The target was a DUF3558 domain-containing protein from Actinophytocola.

Target sequence: MTAAVLGVATLGALVACDSATEGQPKPTETGSQSSETSSEPTTSESEEPEYSLARLCELLSSDEAEELGGSAEGEKGNSLRDGHAICTWENETSLMVGFQEGVTTANVDTGPSITNTPTEIDGLPAVQSLNTDTVVSCDVLVDLPSGRLVHATAGVLSAGEGKYDPCEVANQMANLIIPRVKDQ

Starting binder, a nanobody (both chains numbered sequentially): QVQLVETGGGLVQPGGSLRLSCTASGFTFSDFQMNWVRQAPGKGLEWLSLISADGSKTSYADSVKGRFTISRDNAKNTLYLQMNSLQPDDTAVYFCARGVDPFTVNGEQYFLHWGQGTQVTVSS

Predicted complex (target, then binder):
């Protein structure tokens, strides 16, 4: 009967692989003192993003809102219909940001006092909507990849008359906000 | 701080009349279009009427056209809704709202600020 001892050499090979403990530690220590530049800036509060559509009043800094003619502090509000959150900054201008789900720039309203201009904000499809019917205001509507529609709106109040172009302000506002919320 | 306070609601018989008032503070009232909206029990928000900032232009939903009249007094920071020929279907909480002007998507209005509302009940 054949003593098939073939496996011995094979086993030896396996054992050798198994014992590769030649001081591998992946845990090399410690080894060197990496220069702790030490000050690698840590992301701060951890896992929350710096900007979020859940925190609309933080999407503009006080300086940015004031540069656009708004108030330094944003005021939270909601729509009556669906409770959609908004934030406003009002002083010489009235700035507003909000978002919707289930609609896109293809749903933008039309009318004799409305001028819609297709545009792009940070490479995303957008529409600038100027309304001159009652109070002159401009809304920049931006389609996010998530399917959310972001509104950046500017109106010029009596205190700001002659100082601002509402569409220019709305476009500047959108250019600040959209990169901050583009992946949301 | 923007504040809107509605008054003048109450119980009225069918065919009756009411006049609602909305007193505004905390903003320049004459800068803004103003609106009346209502919410019937278990229903969504229904836009009723708007008036332009200077009061020169008004618009009405078909459901109230000819029965309701919107007006404003910018010197008193007050918005009004005269409601005539009231019917049971007019039973709702009525809100004044400072609107975002314009309608920009799908015919939906966004209202930045609204009051607590005043109850109108039309019942025999």
């Amino acid at each position: 009967m054949t003593a098939a001892v073939l496996g011995v050499a094979t086993l030896g090979a396996l054992v050798a692989c198994d014992s590769a403990t030649e001081g591998q530690p992946k845990p090399t220590e410690t080894g060197s003192q990496s220069s702790e530049t030490s000050s690698e800036p840590t992301t701060s509060e951890s896992e929350e993003p710096e900007y979020s559509l859940a925190r609309l009043c933080e999407l503009l800094s006080s300086d940015e809102a004031e540069e656009l003619g708004g108030s330094a502090e944003g005021e939270k509000g909601n729509s009556l219909r669906d409770g959609h959150a908004i934030c406003t900054w009002e002083n010489e201008t009235s700035l507003m940001v909000g978002f919707q789900e289930g609609v896109t720039t293809a749903n933008v309203d039309t009318g004799p006092s409305i001028t819609n201009t297709p545009t792009e904000i940070d490479g995303l499809p957008a529409v600038q909507s100027l309304n001159t019917d009652t109070v002159v205001s401009c809304d920049v509507l931006v389609d996010l990849p998530s399917g959310r529609l972001v509104h950046a709106t500017a109106g010029v109040l009596s205190a700001g008359e002659g100082k601002y172009d509402p569409c220019e302000v709305a476009n500047q506002m959108a250019n600040l906000i959209i990169p901050r919320v583009k992946d949301q | 701080q923007v504040q809107l306070v509605e008054t003048g609601g109450g119980l009225v018989q069918p065919g009756g009349s009411l006049r609602l008032s909305c007193t505004a503070s905390g903003f320049t009232f004459s800068d803004f279009q103003m609106n009346w909206v209502r919410q019937a029990p278990g229903k969504g928000l229904e836009w009723l009427s708007l008036i332009s900032a200077d009061g020169s232009k008004t618009s009405y939903a078909d459901s109230v056209k000819g029965r309701f009249t919107i007006s404003r007094d910018n010197a008193k920071n007050t918005l009004y809704l005269q409601m005539n020929s009231l019917q049971p279907d007019d039973t709702a909480v009525y809100f004044c709202a400072r609107g975002v002007d314009p309608f920009t998507v799908n015919g939906e209005q966004y209202f930045l600020h609204w009051g607590q509302g005043t109850q109108v009940t039309v019942s025999s």

All structures and outcomes here were predicted by a model, and none was tested experimentally.

## Round 1: D101->P + F111->I

Provided D101->P + F111->I was present in CDR3, the binder's hold was predicted to tighten. D101 had hydrogen-bonded to target T134 and S137, whereas proline simply rested against S137. F111 had only grazed target N78, but isoleucine formed a backbone-to-backbone hydrogen bond with it and contacted target L80.

The binder repositioned, bringing its F103 against target I86, M96 and G98. Pairing with the target's strand may have outweighed the lost bonds, though neither substitution was tested alone. This variant became the template.

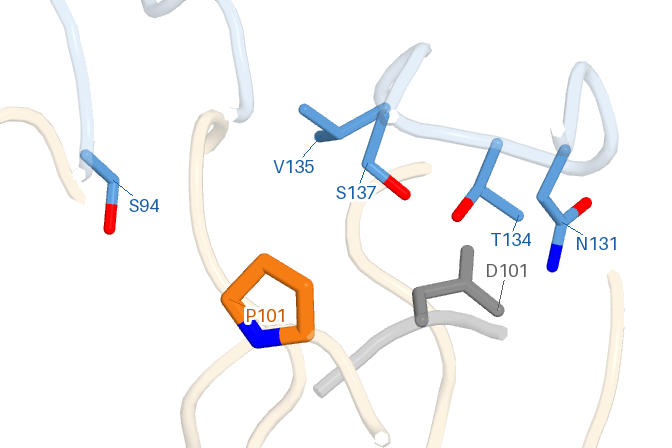
D101->P near target S94, T134 and S137, with the old side chain gray, the new one orange and target residues blue. In every panel, a dashed line is a polar contact in that particular model; the text follows the consensus of the predictions, so the two can differ.

## Round 2: P101->H + F103->H

Once P101->H + F103->H was in CDR3, predicted affinity was about unchanged. Binder position 101 exchanged contact with target S137 for T153. H103 gave up phenylalanine's contacts with target I86, M96, G98 and H151, merely brushing D109. As the binder moved, its V105 and E108 gained hydrogen bonds to target D109 and L80, respectively, perhaps offsetting the losses. The template was kept.

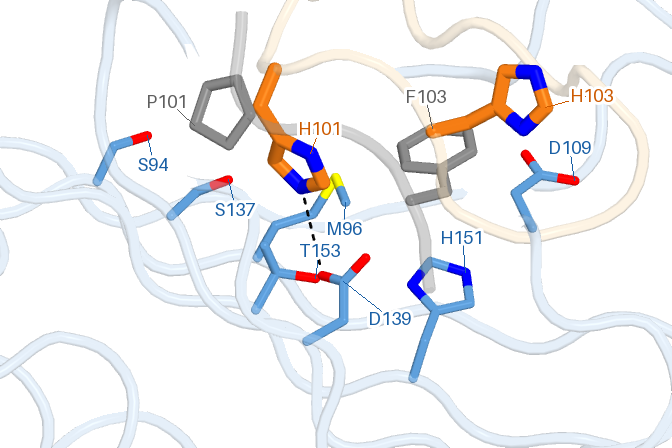
P101->H + F103->H among target M96, D109, S137, H151 and T153.

## Round 3: L112->D

If L112->D was introduced into CDR3, binding was predicted to improve. Leucine had lain against target E75, G77, I86 and T88. Aspartate hydrogen-bonded to T88, although it also approached the negatively charged target E90, whose salt bridge with binder R98 disappeared.

Binder Q109 gained contact with target L80, and binder Y110 hydrogen-bonded to target H84. A polar side chain may have suited this partly polar surface enough to outweigh the repulsion. The substitution joined the template.

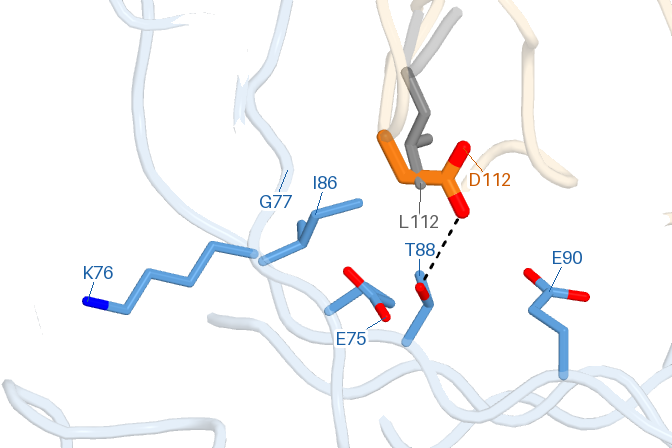
L112->D beside target E75, I86, T88 and E90.

## Round 4: P101->T + I111->N

With P101->T + I111->N present, the modelled hold loosened greatly. Binder T101 sat against target S137 and T153, where proline had made only light contacts nearby. Binder N111 kept both the backbone bond to target N78 and the contact with L80, so the contacts alone did not explain the drop. Placing a polar amide against that leucine was one plausible cost. Neither substitution was retained.

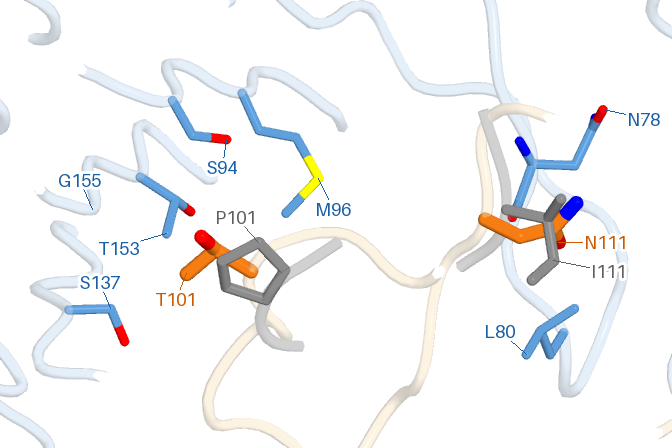
P101->T + I111->N with target N78, L80, S137 and T153.

## Round 5: T104->L + N106->G

Once T104->L + N106->G was in CDR3, computed affinity was higher. T104 had hydrogen-bonded to target D109, S129 and D139, while leucine only skimmed D109, I114 and N131. Binder position 106 made faint contacts before and after.

The binder settled differently: R98 regained its salt bridge to target E90, P101 reached target G155, and the F103 backbone bonded to target N131, although Y110 lost its hydrogen bond to target H84. The benefit may thus have come from reseating the loop, possibly helped by glycine's flexibility. Both substitutions entered the template.

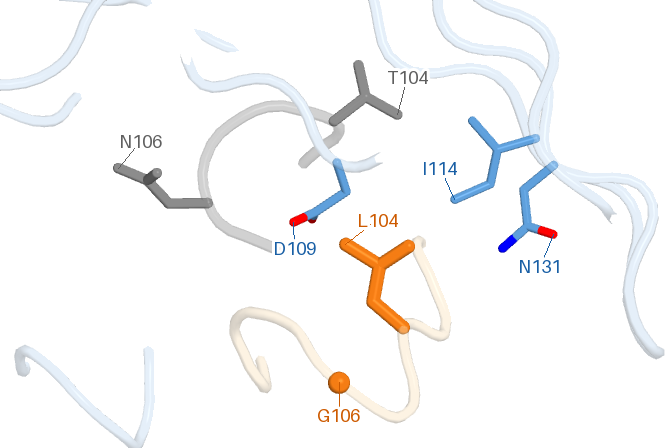
T104->L + N106->G near target D109, I114 and N131, with the old binder superimposed on the new pose.

## Round 6: S52->T + G106->N

If S52->T + G106->N was introduced, binding was expected to stay about the same. In CDR2, threonine met target T134 more fully than serine had, but binder D54 lost its contact there. In CDR3, N106 found no lasting partner, where glycine had grazed target R81. The binder moved, and its D112 recovered a hydrogen bond to target T88 that the template no longer had. These exchanges seemed to balance, and the template stood.

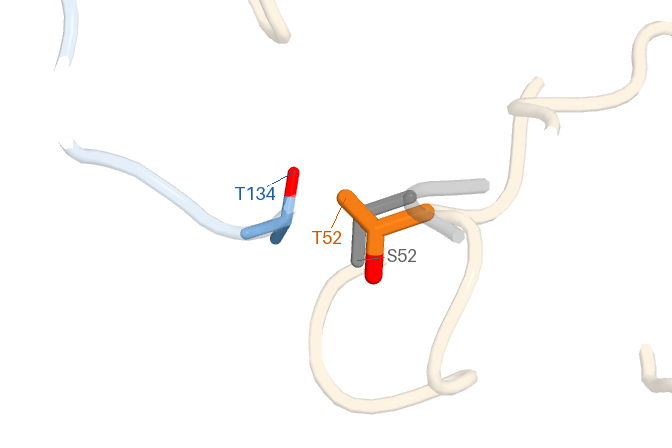
S52->T next to target T134.

## Round 7: E108->P + I111->F

Provided E108->P + I111->F was present in CDR3, the predicted hold was much looser. Proline stayed against target R81 but lacked glutamate's hydrogen bond to target S79. Phenylalanine still met target L80 but lost the backbone bond to N78. In the altered pose, binder Q109 and Y110 also lost packing against target L80 and H151, respectively. Either substitution could have disturbed the loop's alignment along the target's strand, and both were dropped.

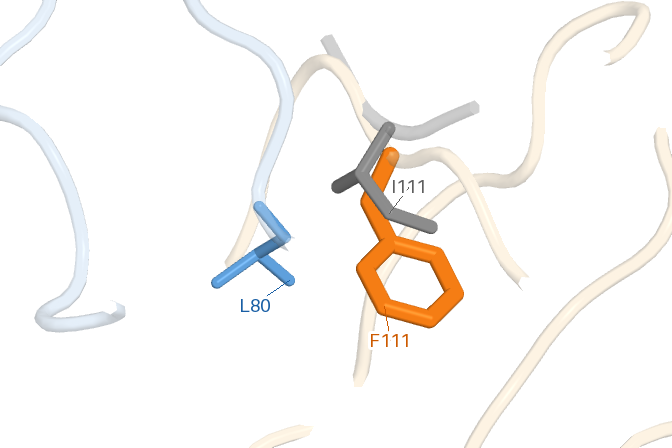
I111->F beside target L80, with the old binder superimposed on the new pose.

## Round 8: D31->S + F103->H

Once D31->S + F103->H was in the sequence, predicted affinity was far lower. In the template, CDR1 residue D31 contacted target L157 and hydrogen-bonded to S158, while binder F103 lay against target V135 and bonded through its backbone to N131. The variant could not be placed reliably, leaving its contacts unknown. F103->H had been tolerated in round 2, which cast some suspicion on D31->S, but both the template and the accompanying substitution had differed. The pair was discarded.

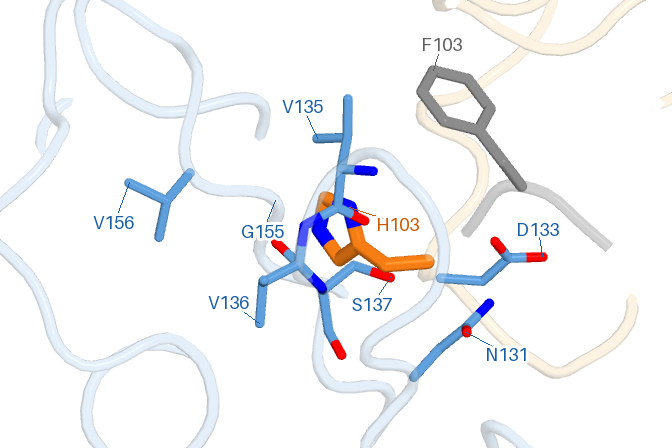
F103->H near target N131 and V135, with the variant superimposed on the template's pose.

## Round 9: D112->G + H113->W

If D112->G + H113->W was introduced into CDR3, modelled binding weakened sharply. Glycine removed the charge near target E75 and E90 and only brushed N78. Tryptophan hydrogen-bonded to target E75 as histidine had, and added packing there.

Despite these local gains, the binder moved, separating its W47 from target L80 and its V100 from target T88, and breaking its F103 bond to target N131. Added flexibility or bulk may have unseated the loop. The template was unchanged.

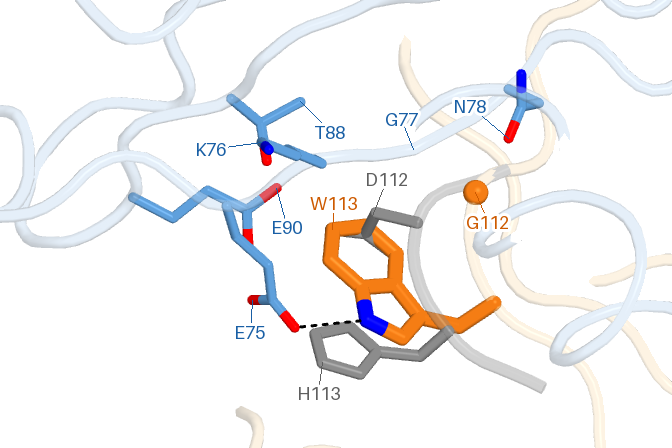
D112->G + H113->W with target E75, N78, T88 and E90.

## Round 10: S56->T + Y110->R

With S56->T + Y110->R present, the hold was predicted to loosen greatly. CDR2 position 56 lost only a glancing contact with target T134. In CDR3, Y110 had spanned target S79, H84, I86, M96 and H151, and arginine no longer reached either histidine. A flexible, charged chain probably fitted this patch less well than an aromatic ring. Neither substitution was carried forward.

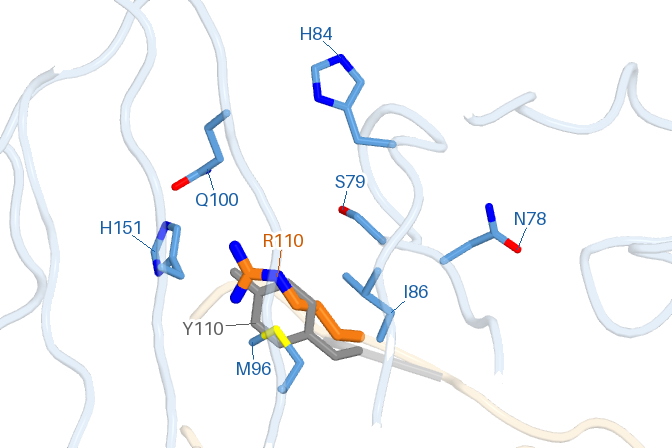
Y110->R among target S79, H84, I86, M96 and H151.

## Round 11: G107->E + D112->S

Once G107->E + D112->S was in CDR3, computed affinity was essentially unchanged. Binder position 107 traded a backbone hydrogen bond with target R81 for a salt bridge to it. Serine removed the like charge near target E75 and E90 but only skimmed K76 and G77. Better charge matching brought no clear gain, perhaps because water screened these charges. The template stayed in place.

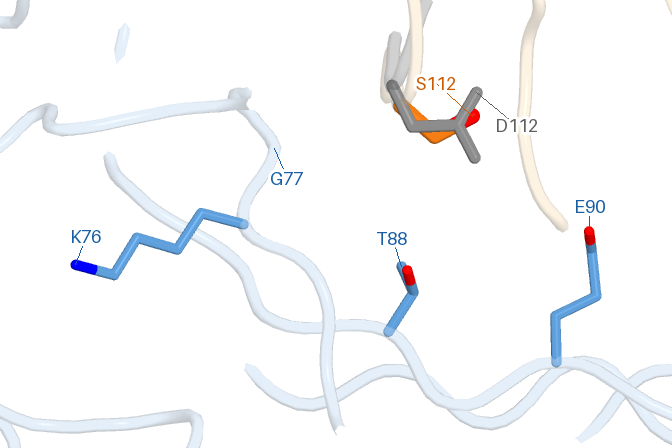
D112->S near target K76, G77, T88 and E90.

## Round 12: E108->A

If E108->A was introduced, binding was predicted to weaken greatly. Glutamate had hydrogen-bonded to target S79 and lain along R81, whereas alanine scarcely reached either, and the binder changed position. This lone substitution suggested that glutamate's length and hydrogen bonding were worth more than relief from the nearby negative charge of target D82. The template kept E108.

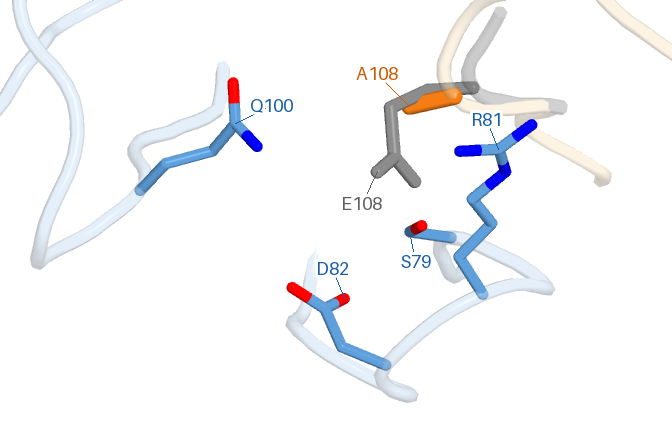
E108->A beside target S79, R81 and D82.

## Round 13: P101->W + Q109->I

Provided P101->W + Q109->I was present in CDR3, the computed hold was far looser. Proline had contacted target S94 and G155. Tryptophan added hydrogen bonds to S94 and spread across target V135, S137, T153 and L157. Binder I109 preserved glutamine's backbone bond and packing with target L80.

However, binder F103 lost target N131 and V135 as the pose changed. The large ring may have displaced its neighbor, showing how extra contacts at one position can cost others. The pair was not kept.

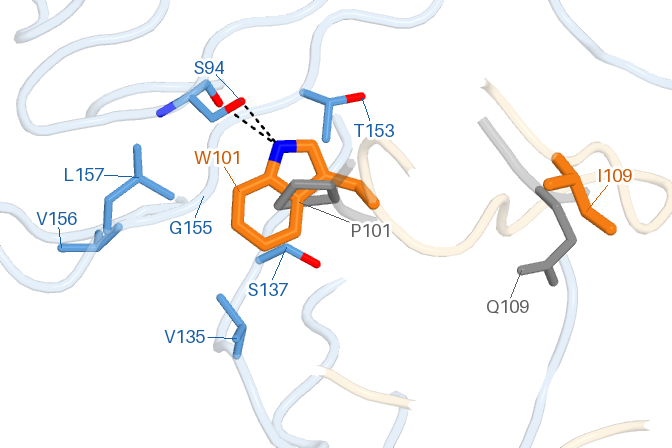
P101->W + Q109->I with target S94, V135, S137, T153 and G155.

## Round 14: E108->L + Y110->N

Once E108->L + Y110->N was in the sequence, expected affinity was much lower. Leucine kept contact with target R81 but could not supply the hydrogen bond to S79. Binder N110 bonded to S79 instead and still met target I86 and M96, yet lost H84 and H151. Binder Q109 also came away from target L80. Both substitutions plausibly contributed, and the template was retained.

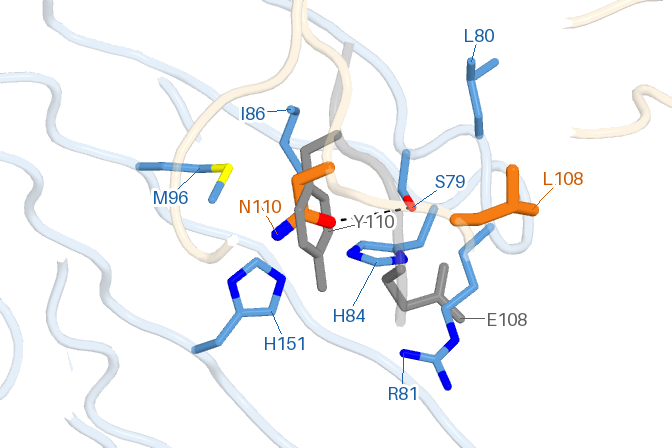
E108->L + Y110->N among target S79, R81, H84, I86, M96 and H151.

## Round 15: F32->L + Y110->N

If F32->L + Y110->N was introduced, predicted binding fell steeply. In the template, CDR1 residue F32 rested against target E90 and L157, and binder Y110 covered the patch around target I86. The model found no dependable arrangement for the variant, so removal of aromatic surface was only a possible explanation. Both substitutions were set aside.

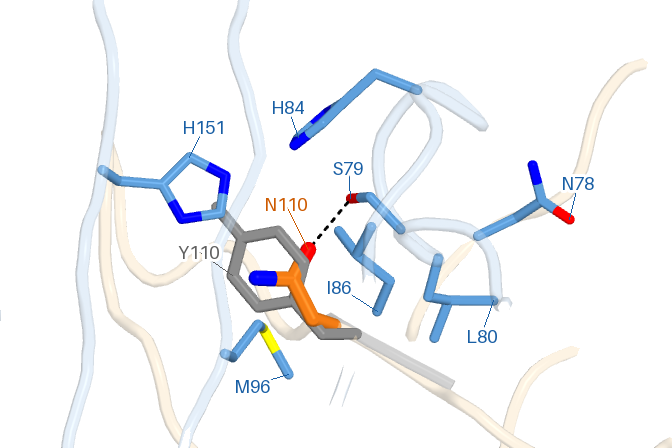
Y110->N near target S79, H84, I86, M96 and H151.

## Round 16: G106->E + Y110->T

With G106->E + Y110->T present, the modelled hold loosened greatly. Binder E106 made no stable contact, even with target R81, which glycine had grazed. Of tyrosine's target partners, threonine retained only I86, and framework W114 lost target L80 as the binder moved. Threonine was probably too small to cover the patch. The template did not change.

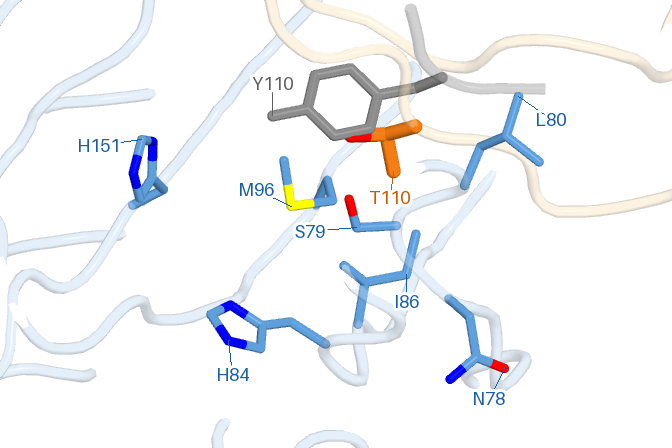
Y110->T among target S79, H84, I86, M96 and H151.

## What the predictions favored

The best design came from round 5 and carried D101->P + T104->L + N106->G + F111->I + L112->D. It was predicted to bind far better than the starting nanobody, with a confidently modelled interface.

Final sequence: QVQLVETGGGLVQPGGSLRLSCTASGFTFSDFQMNWVRQAPGKGLEWLSLISADGSKTSYADSVKGRFTISRDNAKNTLYLQMNSLQPDDTAVYFCARGVPPFLVGGEQYIDHWGQGTQVTVSS

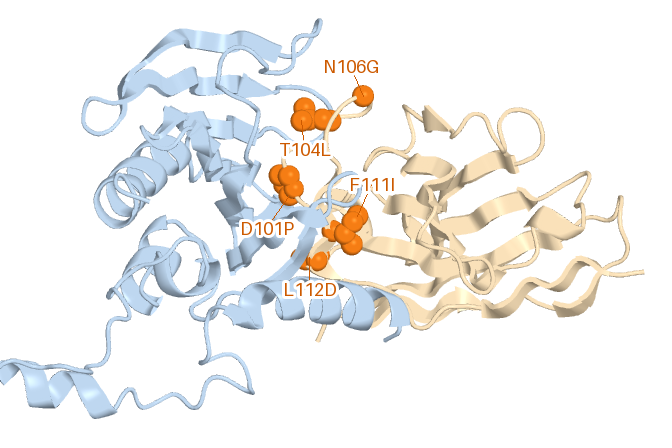
The final complex, with the target pale blue, the binder pale orange and side chains that differ from the start as orange spheres.

The predictions favored a CDR3 running along target N78 to R81, secured by backbone bonds from binder G107, Q109 and I111. Within that stretch, they preferred a long hydrogen-bonding glutamate at 108, aromatic tyrosine at 110 and branched, hydrophobic isoleucine at 111. A small polar residue suited binder position 112, where aspartate beat leucine and serine was tolerated alongside G107->E.

Elsewhere, the favored binder had a compact proline at 101, F103 against target V135, and D31 and F32 around target L157. Its framework V37, W47 and W114 gave target L80 hydrophobic company, while its K57 and R98 formed salt bridges with target D133 and E90, respectively.

Binder positions 52, 106 and 107 tolerated some change. The predictions argued most directly against shortening E108 to alanine. Paired substitutions also warned against replacing Y110 or I111, altering D31 or F32, placing tryptophan at 101, or combining glycine at 112 with tryptophan at 113.